# Questions about a minibinder for a histidine kinase

The target is a Rhodobacterales histidine kinase, or possibly one domain of it: MIDWNQVDELRSDMGDAFGEVVEVFLQEVDDALLRLSQQEVGPDMAADLHFLKGAALNLGFSSFAALCAEGETLANDGRAEQINLARVLGSYRDSRDAFLSGLARRAA

The starting binder has 88 residues: PPLTEEERMAEIRKVFKEELEKGRQRKVREAIREAEREGESVEEAVEREVEAFAQRTGFVLRTVFPTPEEAMAFLRAIAAEVLANYLA

This is the structural model for those sequences.
């Protein structure tokens, strides 16, 4: 699910640079998720999940952000083995597809 | 010739900073106008808008500035300039 009010506010804030913000966001999230999938399960996952949560909130990826927040809490609480990384990755993929489709519709 | 990744990111940071400045100026002016309509302190409204803007643009600020302190100094400097022009 995408919070389109947040997306519109960021687009308003960033003007003509919004497209570049999206490109950097998608690249950095891809990079962080790759690191997360290659990491040993443990508290060190919290740093990438914290970054993902903050970036996701800024770009309106509200459902993905909630899963990242849940994972961050689990990692910080010593319960990293309970993090459902497959669900986190799937939520990102679904959110990204909805976001890019929605952007294309809103630009038309 | 094609830009290196470092050159590309430097150009992106420059563009982000320019648009952050424009967006910040616009939002501070809007905050001032709203405070006037509501009979509210302009200075307090501008401070609340600085905090809100920083939260909304945190990802972009992190891309542009090496520290949160530099990011906030940038945003506050712009707010101070707009407020000074309003008071002049």

The site is mostly helical. The target's Met14, Val21, Val24, Phe25 and Phe51 form a nonpolar patch, bordered by Asn58 and acidic residues such as Asp13, and the binder meets it with its first two helices. All structures and binding changes here are computed predictions, not measurements. Each variant edits the binder's current lead, initially the starting design.

## The nonpolar patch and its surroundings

Is the variant with F16R and Q55M predicted to be the better binder? The binder's Phe16 lies against the target's Met14, Ala17, Glu20, Val21 and Val24, while its Gln55 backbone hydrogen-bonds to target Asn58.

No, it is predicted to be far worse, with no reliable placement on the target. Burying a charge at position 16 is a plausible cause, though the edits are not tested separately.

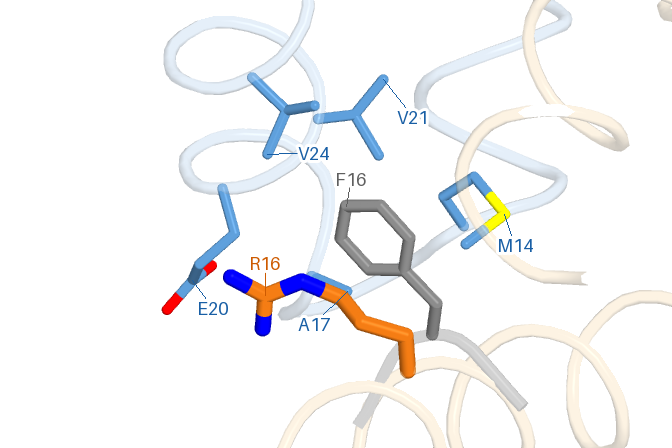
F16R is laid onto the lead's pose near target Met14, Val21 and Val24, with the old side chain gray, the new one orange and target residues blue. Only one of the repeated predictions is pictured each time, with dashes for its possible hydrogen bonds; the text counts only contacts that most of the models share.

What does E51R do to affinity, given that Glu51, in the binder's second helix, has no steady contact with the target?

It sharply reduces predicted affinity, and the binding position becomes uncertain. Direct contacts do not explain this.

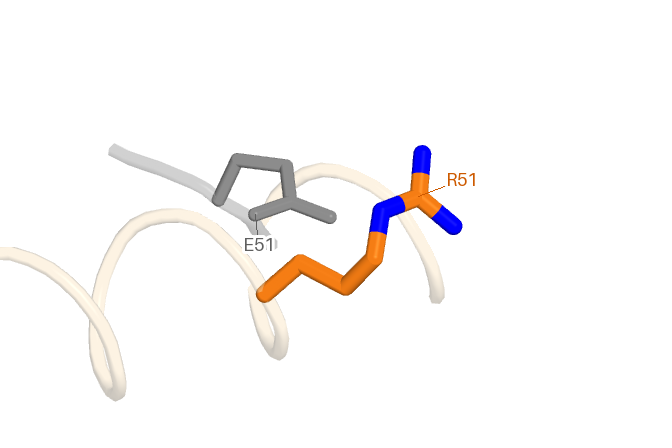
E51R is shown with no target residue close enough to draw.

The binder's Val60 nestles against target Met14 and Val21. Does V60I favour binding or disfavour it?

It disfavours predicted binding. Isoleucine keeps those neighbours and also reaches target Leu10, so perhaps the space is too snug for an extra carbon.

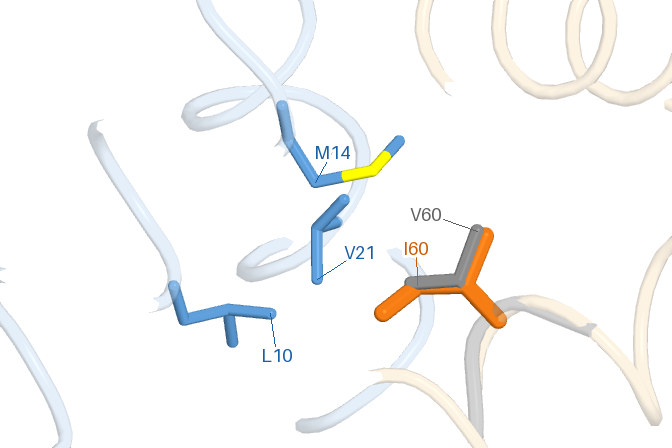
V60I appears with target Leu10, Met14 and Val21.

The binder's Arg26 hydrogen-bonds to the backbone of target Ser12. Is the R26Y variant going to bind worse?

Yes, far worse in the prediction, and no convincing complex emerges. A rigid ring probably cannot reproduce arginine's flexible reach, and it lacks a positive charge to complement this acidic region.

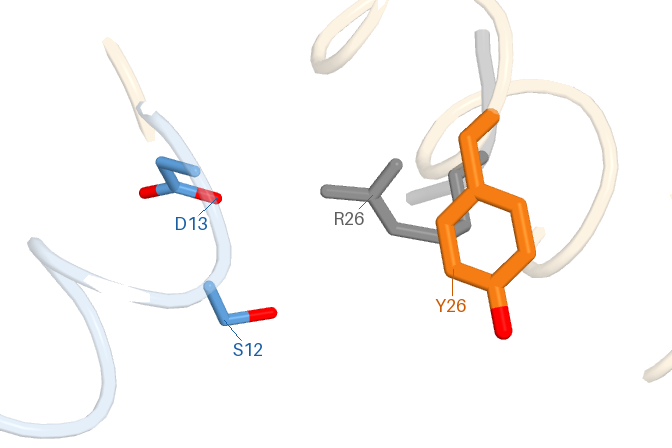
R26Y is drawn beside target Ser12 and Asp13.

Tighter or looser binding after F16N with Q55L? Again the edits replace the ring lying across target Met14, Val21 and Val24, and the residue whose backbone meets target Asn58.

Much looser, as modelled, with no dependable pose. Both Phe16 replacements put a polar group on a largely nonpolar surface, which suggests the ring matters, but position 55 changes each time too.

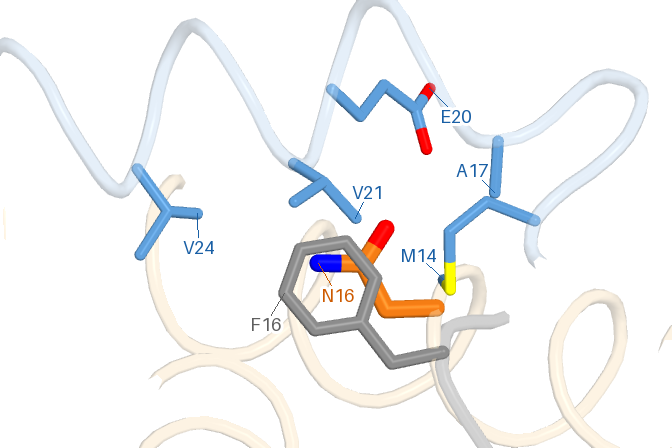
F16N is shown with target Met14, Ala17, Glu20, Val21 and Val24.

The binder's Phe53 rests against target Asp13. Would F53Q bind more weakly than the current lead, or more strongly?

Far more weakly, the prediction says, and the binder cannot be placed with confidence. Although its target neighbour is polar, the ring may also brace the binder's own helices.

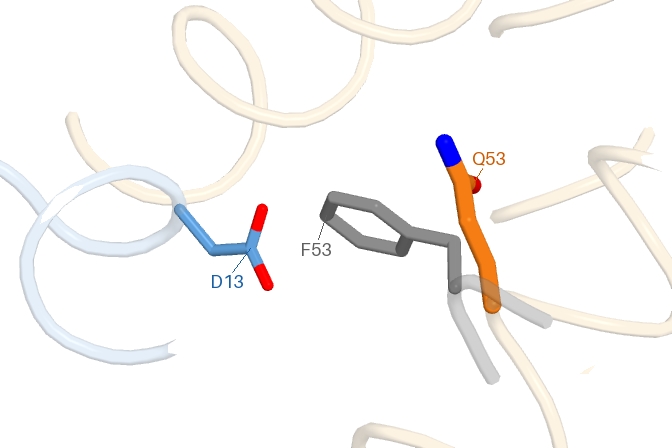
F53Q is overlaid on the lead's pose beside target Asp13.

## The rim and centre of the patch

The binder's Val15 only grazes target Ala17. Is V15K predicted to make a better binder?

Yes, it is predicted better and becomes the current lead. The lysine lies along target Asp16, Ala17 and Glu20, hydrogen-bonding to the Asp16 backbone and forming a salt bridge with Glu20. Its length and charge likely suit this acidic rim. Elsewhere, binder Ile12 reaches target Glu20, and binder Arg62 pairs with target Glu28.

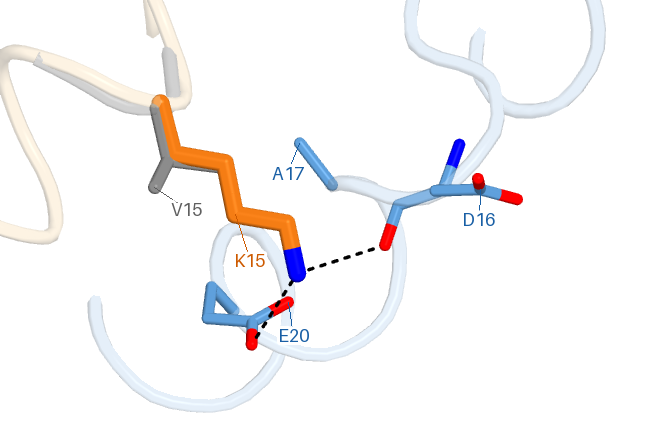
V15K appears with target Asp16, Ala17 and Glu20.

What does F59N do to affinity? The binder's Phe59 sits among target Val24, Phe25, Glu28, Phe51, Ala55 and Asn58, its backbone hydrogen-bonded to that asparagine.

Predicted affinity falls steeply, leaving no trustworthy pose. A small amide presumably cannot fill this largely hydrophobic pocket.

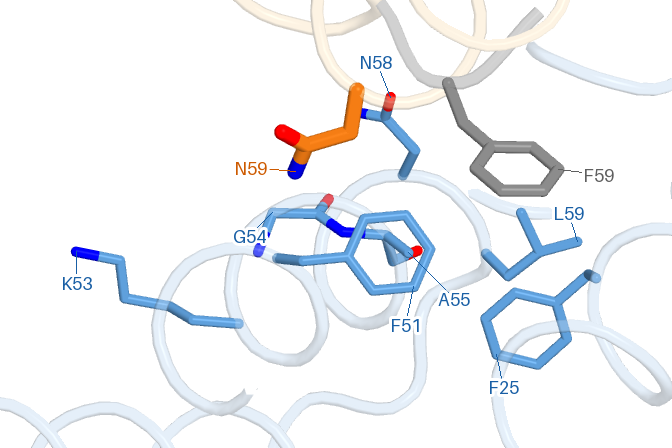
F59N is laid onto the lead's pose near target Phe25, Phe51, Ala55 and Asn58.

Do I12D and V60S together favour binding or disfavour it? Binder Ile12 touches target Glu20 and Val24, and binder Val60 touches target Met14 and Val21.

They strongly disfavour computed binding, and no clear docking position is found. Both remove nonpolar surface, and the aspartate may repel target Glu20, so either could be responsible.

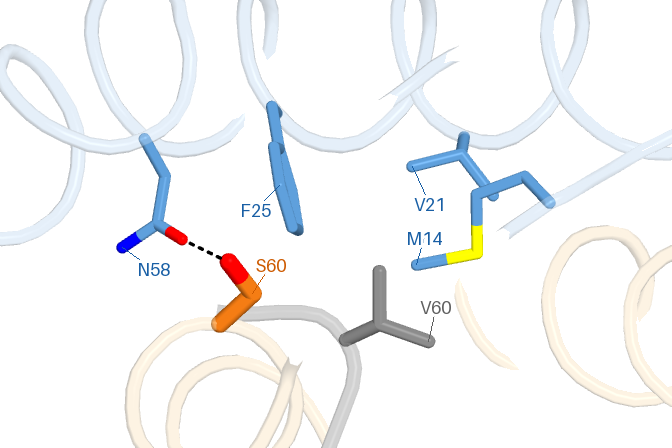
V60S is drawn with target Met14, Val21, Phe25 and Asn58.

## Behind the contact surface

Met72, in the binder's third helix, makes no lasting contact with the target. Is M72E going to bind worse?

No, it is expected to bind better, and the edit joins V15K in the current lead. The glutamate also stays off the target, although binder Lys27 now leans on target Ser12. The effect is probably indirect.

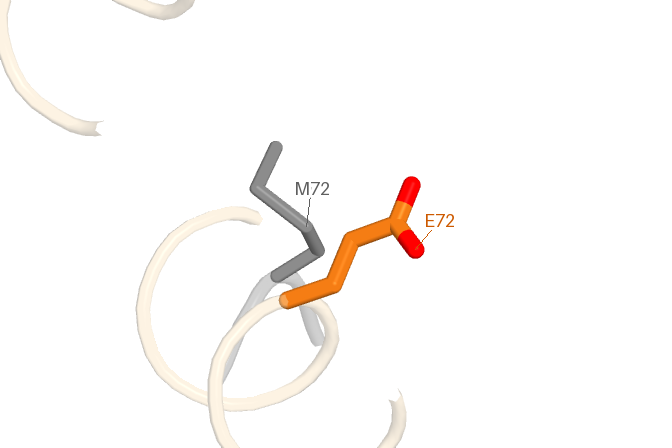
M72E is shown with no target residue near enough to include.

Tighter or looser after R24L with I78V? Neither Arg24, in the binder's first helix, nor Ile78, in its third, consistently touches the target.

Much tighter, by prediction, and both edits enter the current lead. The new residues have no steady target contacts either. They may improve the binder's internal packing, but their shares of the gain cannot be separated.

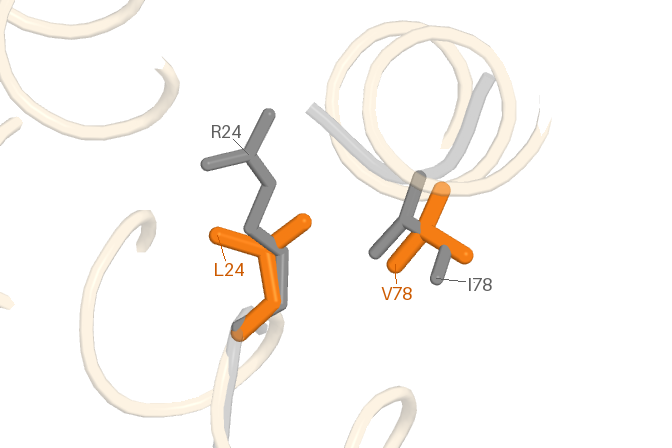
R24L and I78V appear with no target residue within drawing range.

## Around target Met14 and Phe25

Would L20Y with F53N weaken binding or strengthen it? Binder Leu20 presses on target Met14, and binder Phe53 on target Asp13.

The pair greatly weakens modelled binding. The tyrosine still meets target Met14, but the asparagine hardly reaches Asp13. Binder Phe16 trades target Ala17 for Met14, which binder Glu19 no longer touches, and new bonds from binder Arg56 to target Glu9 and Asn58 do not compensate. Blaming the lost ring would fit F53Q, though the bulky tyrosine may contribute.

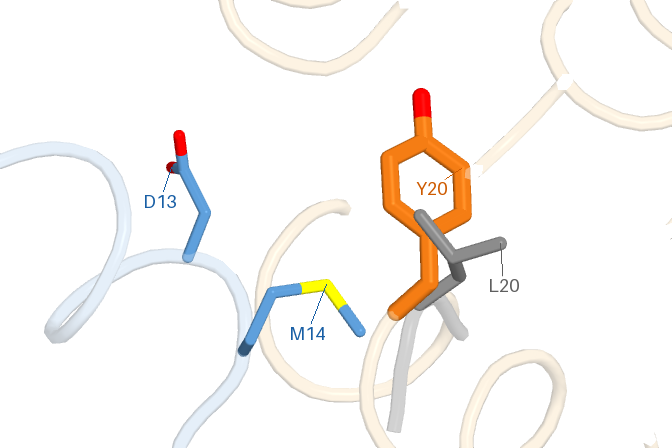
L20Y is drawn beside target Asp13 and Met14.

Binder Phe59 now contacts target Val21, Val24, Phe25, Glu28, Phe51, Ala55 and Asn58. Is F59W predicted to be the better binder?

No, it is predicted worse. Tryptophan keeps the backbone bond to target Asn58 and reaches target Leu59, but loses Glu28 and Phe51. Binder Arg62 also parts from target Phe51. The pocket seems to select for shape as well as aromatic character.

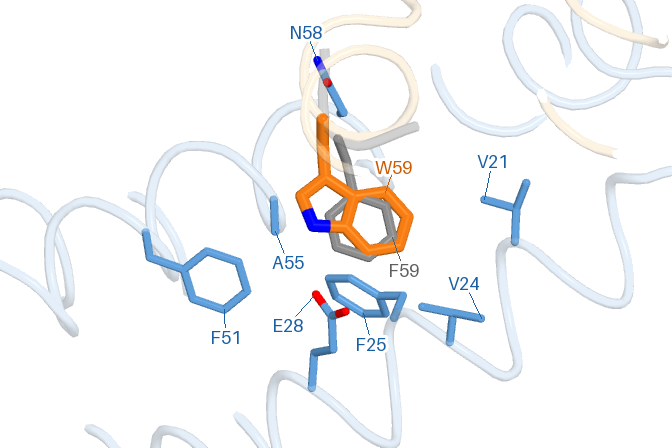
F59W is shown among target Val21, Val24, Phe25, Glu28, Phe51 and Asn58.

What does L20M do to affinity, replacing the leucine that rests on target Met14?

It leaves predicted affinity about the same, so the lead keeps leucine. Methionine holds that contact, and binder Phe16 also touches target Met14. A nonpolar chain of similar size apparently serves equally well.

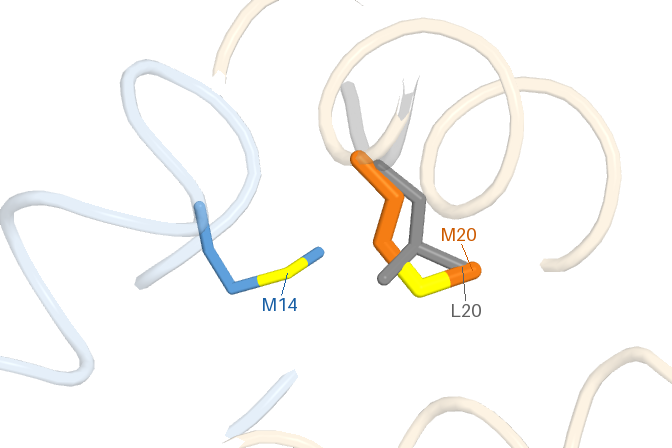
L20M appears next to target Met14.

Binder Glu19 touches target Met14 and Ala17, close to the like charge of target Asp16. Does E19D favour binding or disfavour it?

It disfavours binding, as computed. Aspartate retains the packing and adds a hydrogen bond to the backbone of target Ala17, but binder Lys15 loses its bond to the backbone of target Asp16. The shorter acid may disturb the lysine's arrangement.

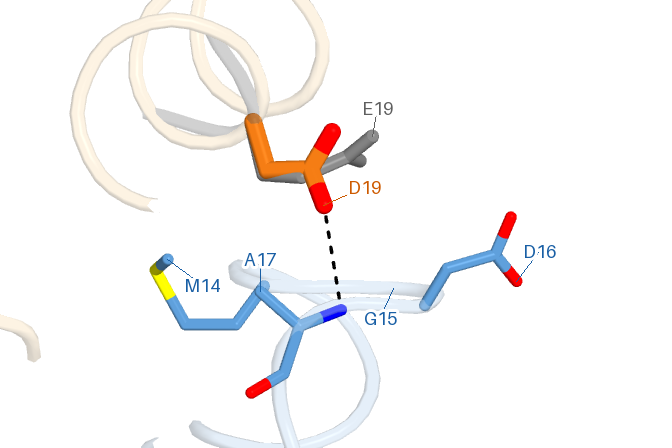
E19D is drawn with target Met14, Gly15, Asp16 and Ala17.

Is the variant with F59E and V60I going to bind worse? It replaces the ring between target Val24, Phe25 and Phe51, and the valine against target Met14 and Val21.

Yes, it is predicted to bind far worse. The glutamate stays by target Phe25 and Phe51 but loses Val21, Val24 and Glu28, while the isoleucine adds target Phe25. Binder Arg56 gains polar bonds as binder Arg8, Lys15 and Gln55 lose some. A buried charge likely compounds the cost already seen with V60I alone.

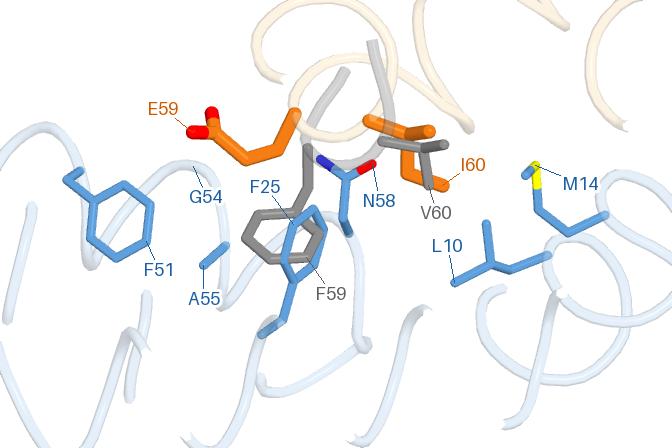
F59E and V60I are shown with target Met14, Phe25, Phe51 and Asn58.

## The edge at target Asp13

Binder Arg56 lies against target Glu9 and forms a salt bridge with target Asp13. Would R56K bind more weakly or more strongly?

More weakly, according to the prediction. Lysine makes its salt bridge with target Glu9 instead. Binder Thr57 loses touch with target Asp13, and binder Lys27 loses a hydrogen bond to target Ser12. Arginine's broad, forked tip may organise this edge in a way that charge alone cannot.

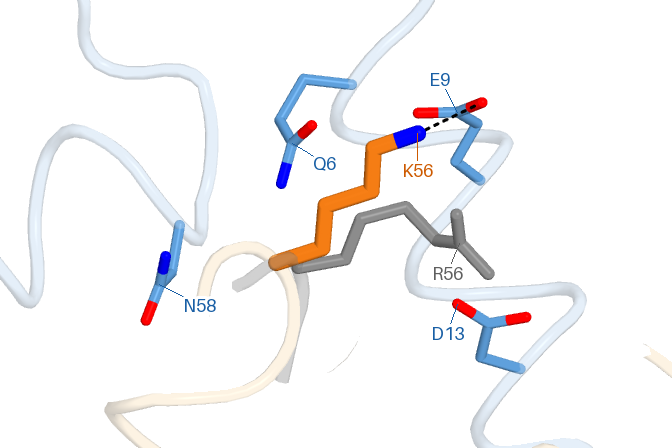
R56K appears with target Gln6, Glu9, Asp13 and Asn58.

## The whole interface

The best design, predicted to bind far better than the start, carries V15K, R24L, M72E and I78V: PPLTEEERMAEIRKKFKEELEKGLQRKVREAIREAEREGESVEEAVEREVEAFAQRTGFVLRTVFPTPEEAEAFLRAVAAEVLANYLA

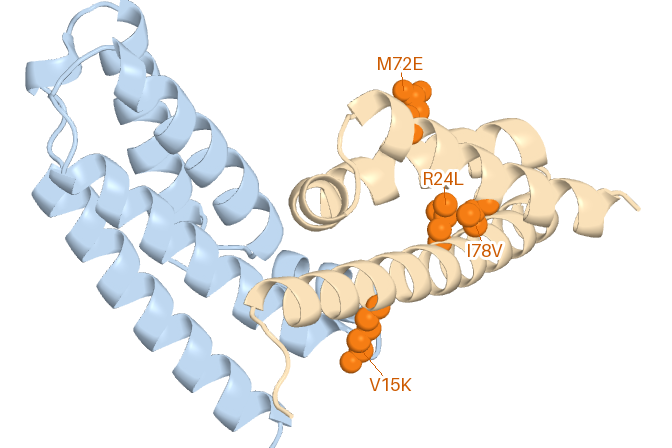
The final complex shows the target in pale blue and the binder in pale orange, with side chains that differ from the start as orange spheres.

What does this target want from a binder? The predictions favour a closely fitted nonpolar centre: binder Phe59 in the pocket by target Phe25 and Phe51, a compact Val60 beside it, leucine or methionine at position 20, and probably Phe16 and Ile12 over target Val24. Backbone hydrogen bonds tie the second helix to target Asn58.

Around that centre they favour long, positive side chains, with binder Lys15, Arg26 and Arg56 reaching target Glu20, Ser12 and Asp13 respectively. They also favour keeping the binder's Phe53 and Glu19 and, away from the contacts, having Glu51, Glu72 and the Leu24 and Val78 pair.

They disfavour polar replacements for the contact rings and extra bulk at binder positions 59 and 60. Even swaps that preserve charge, at positions 19 and 56, lower predicted binding.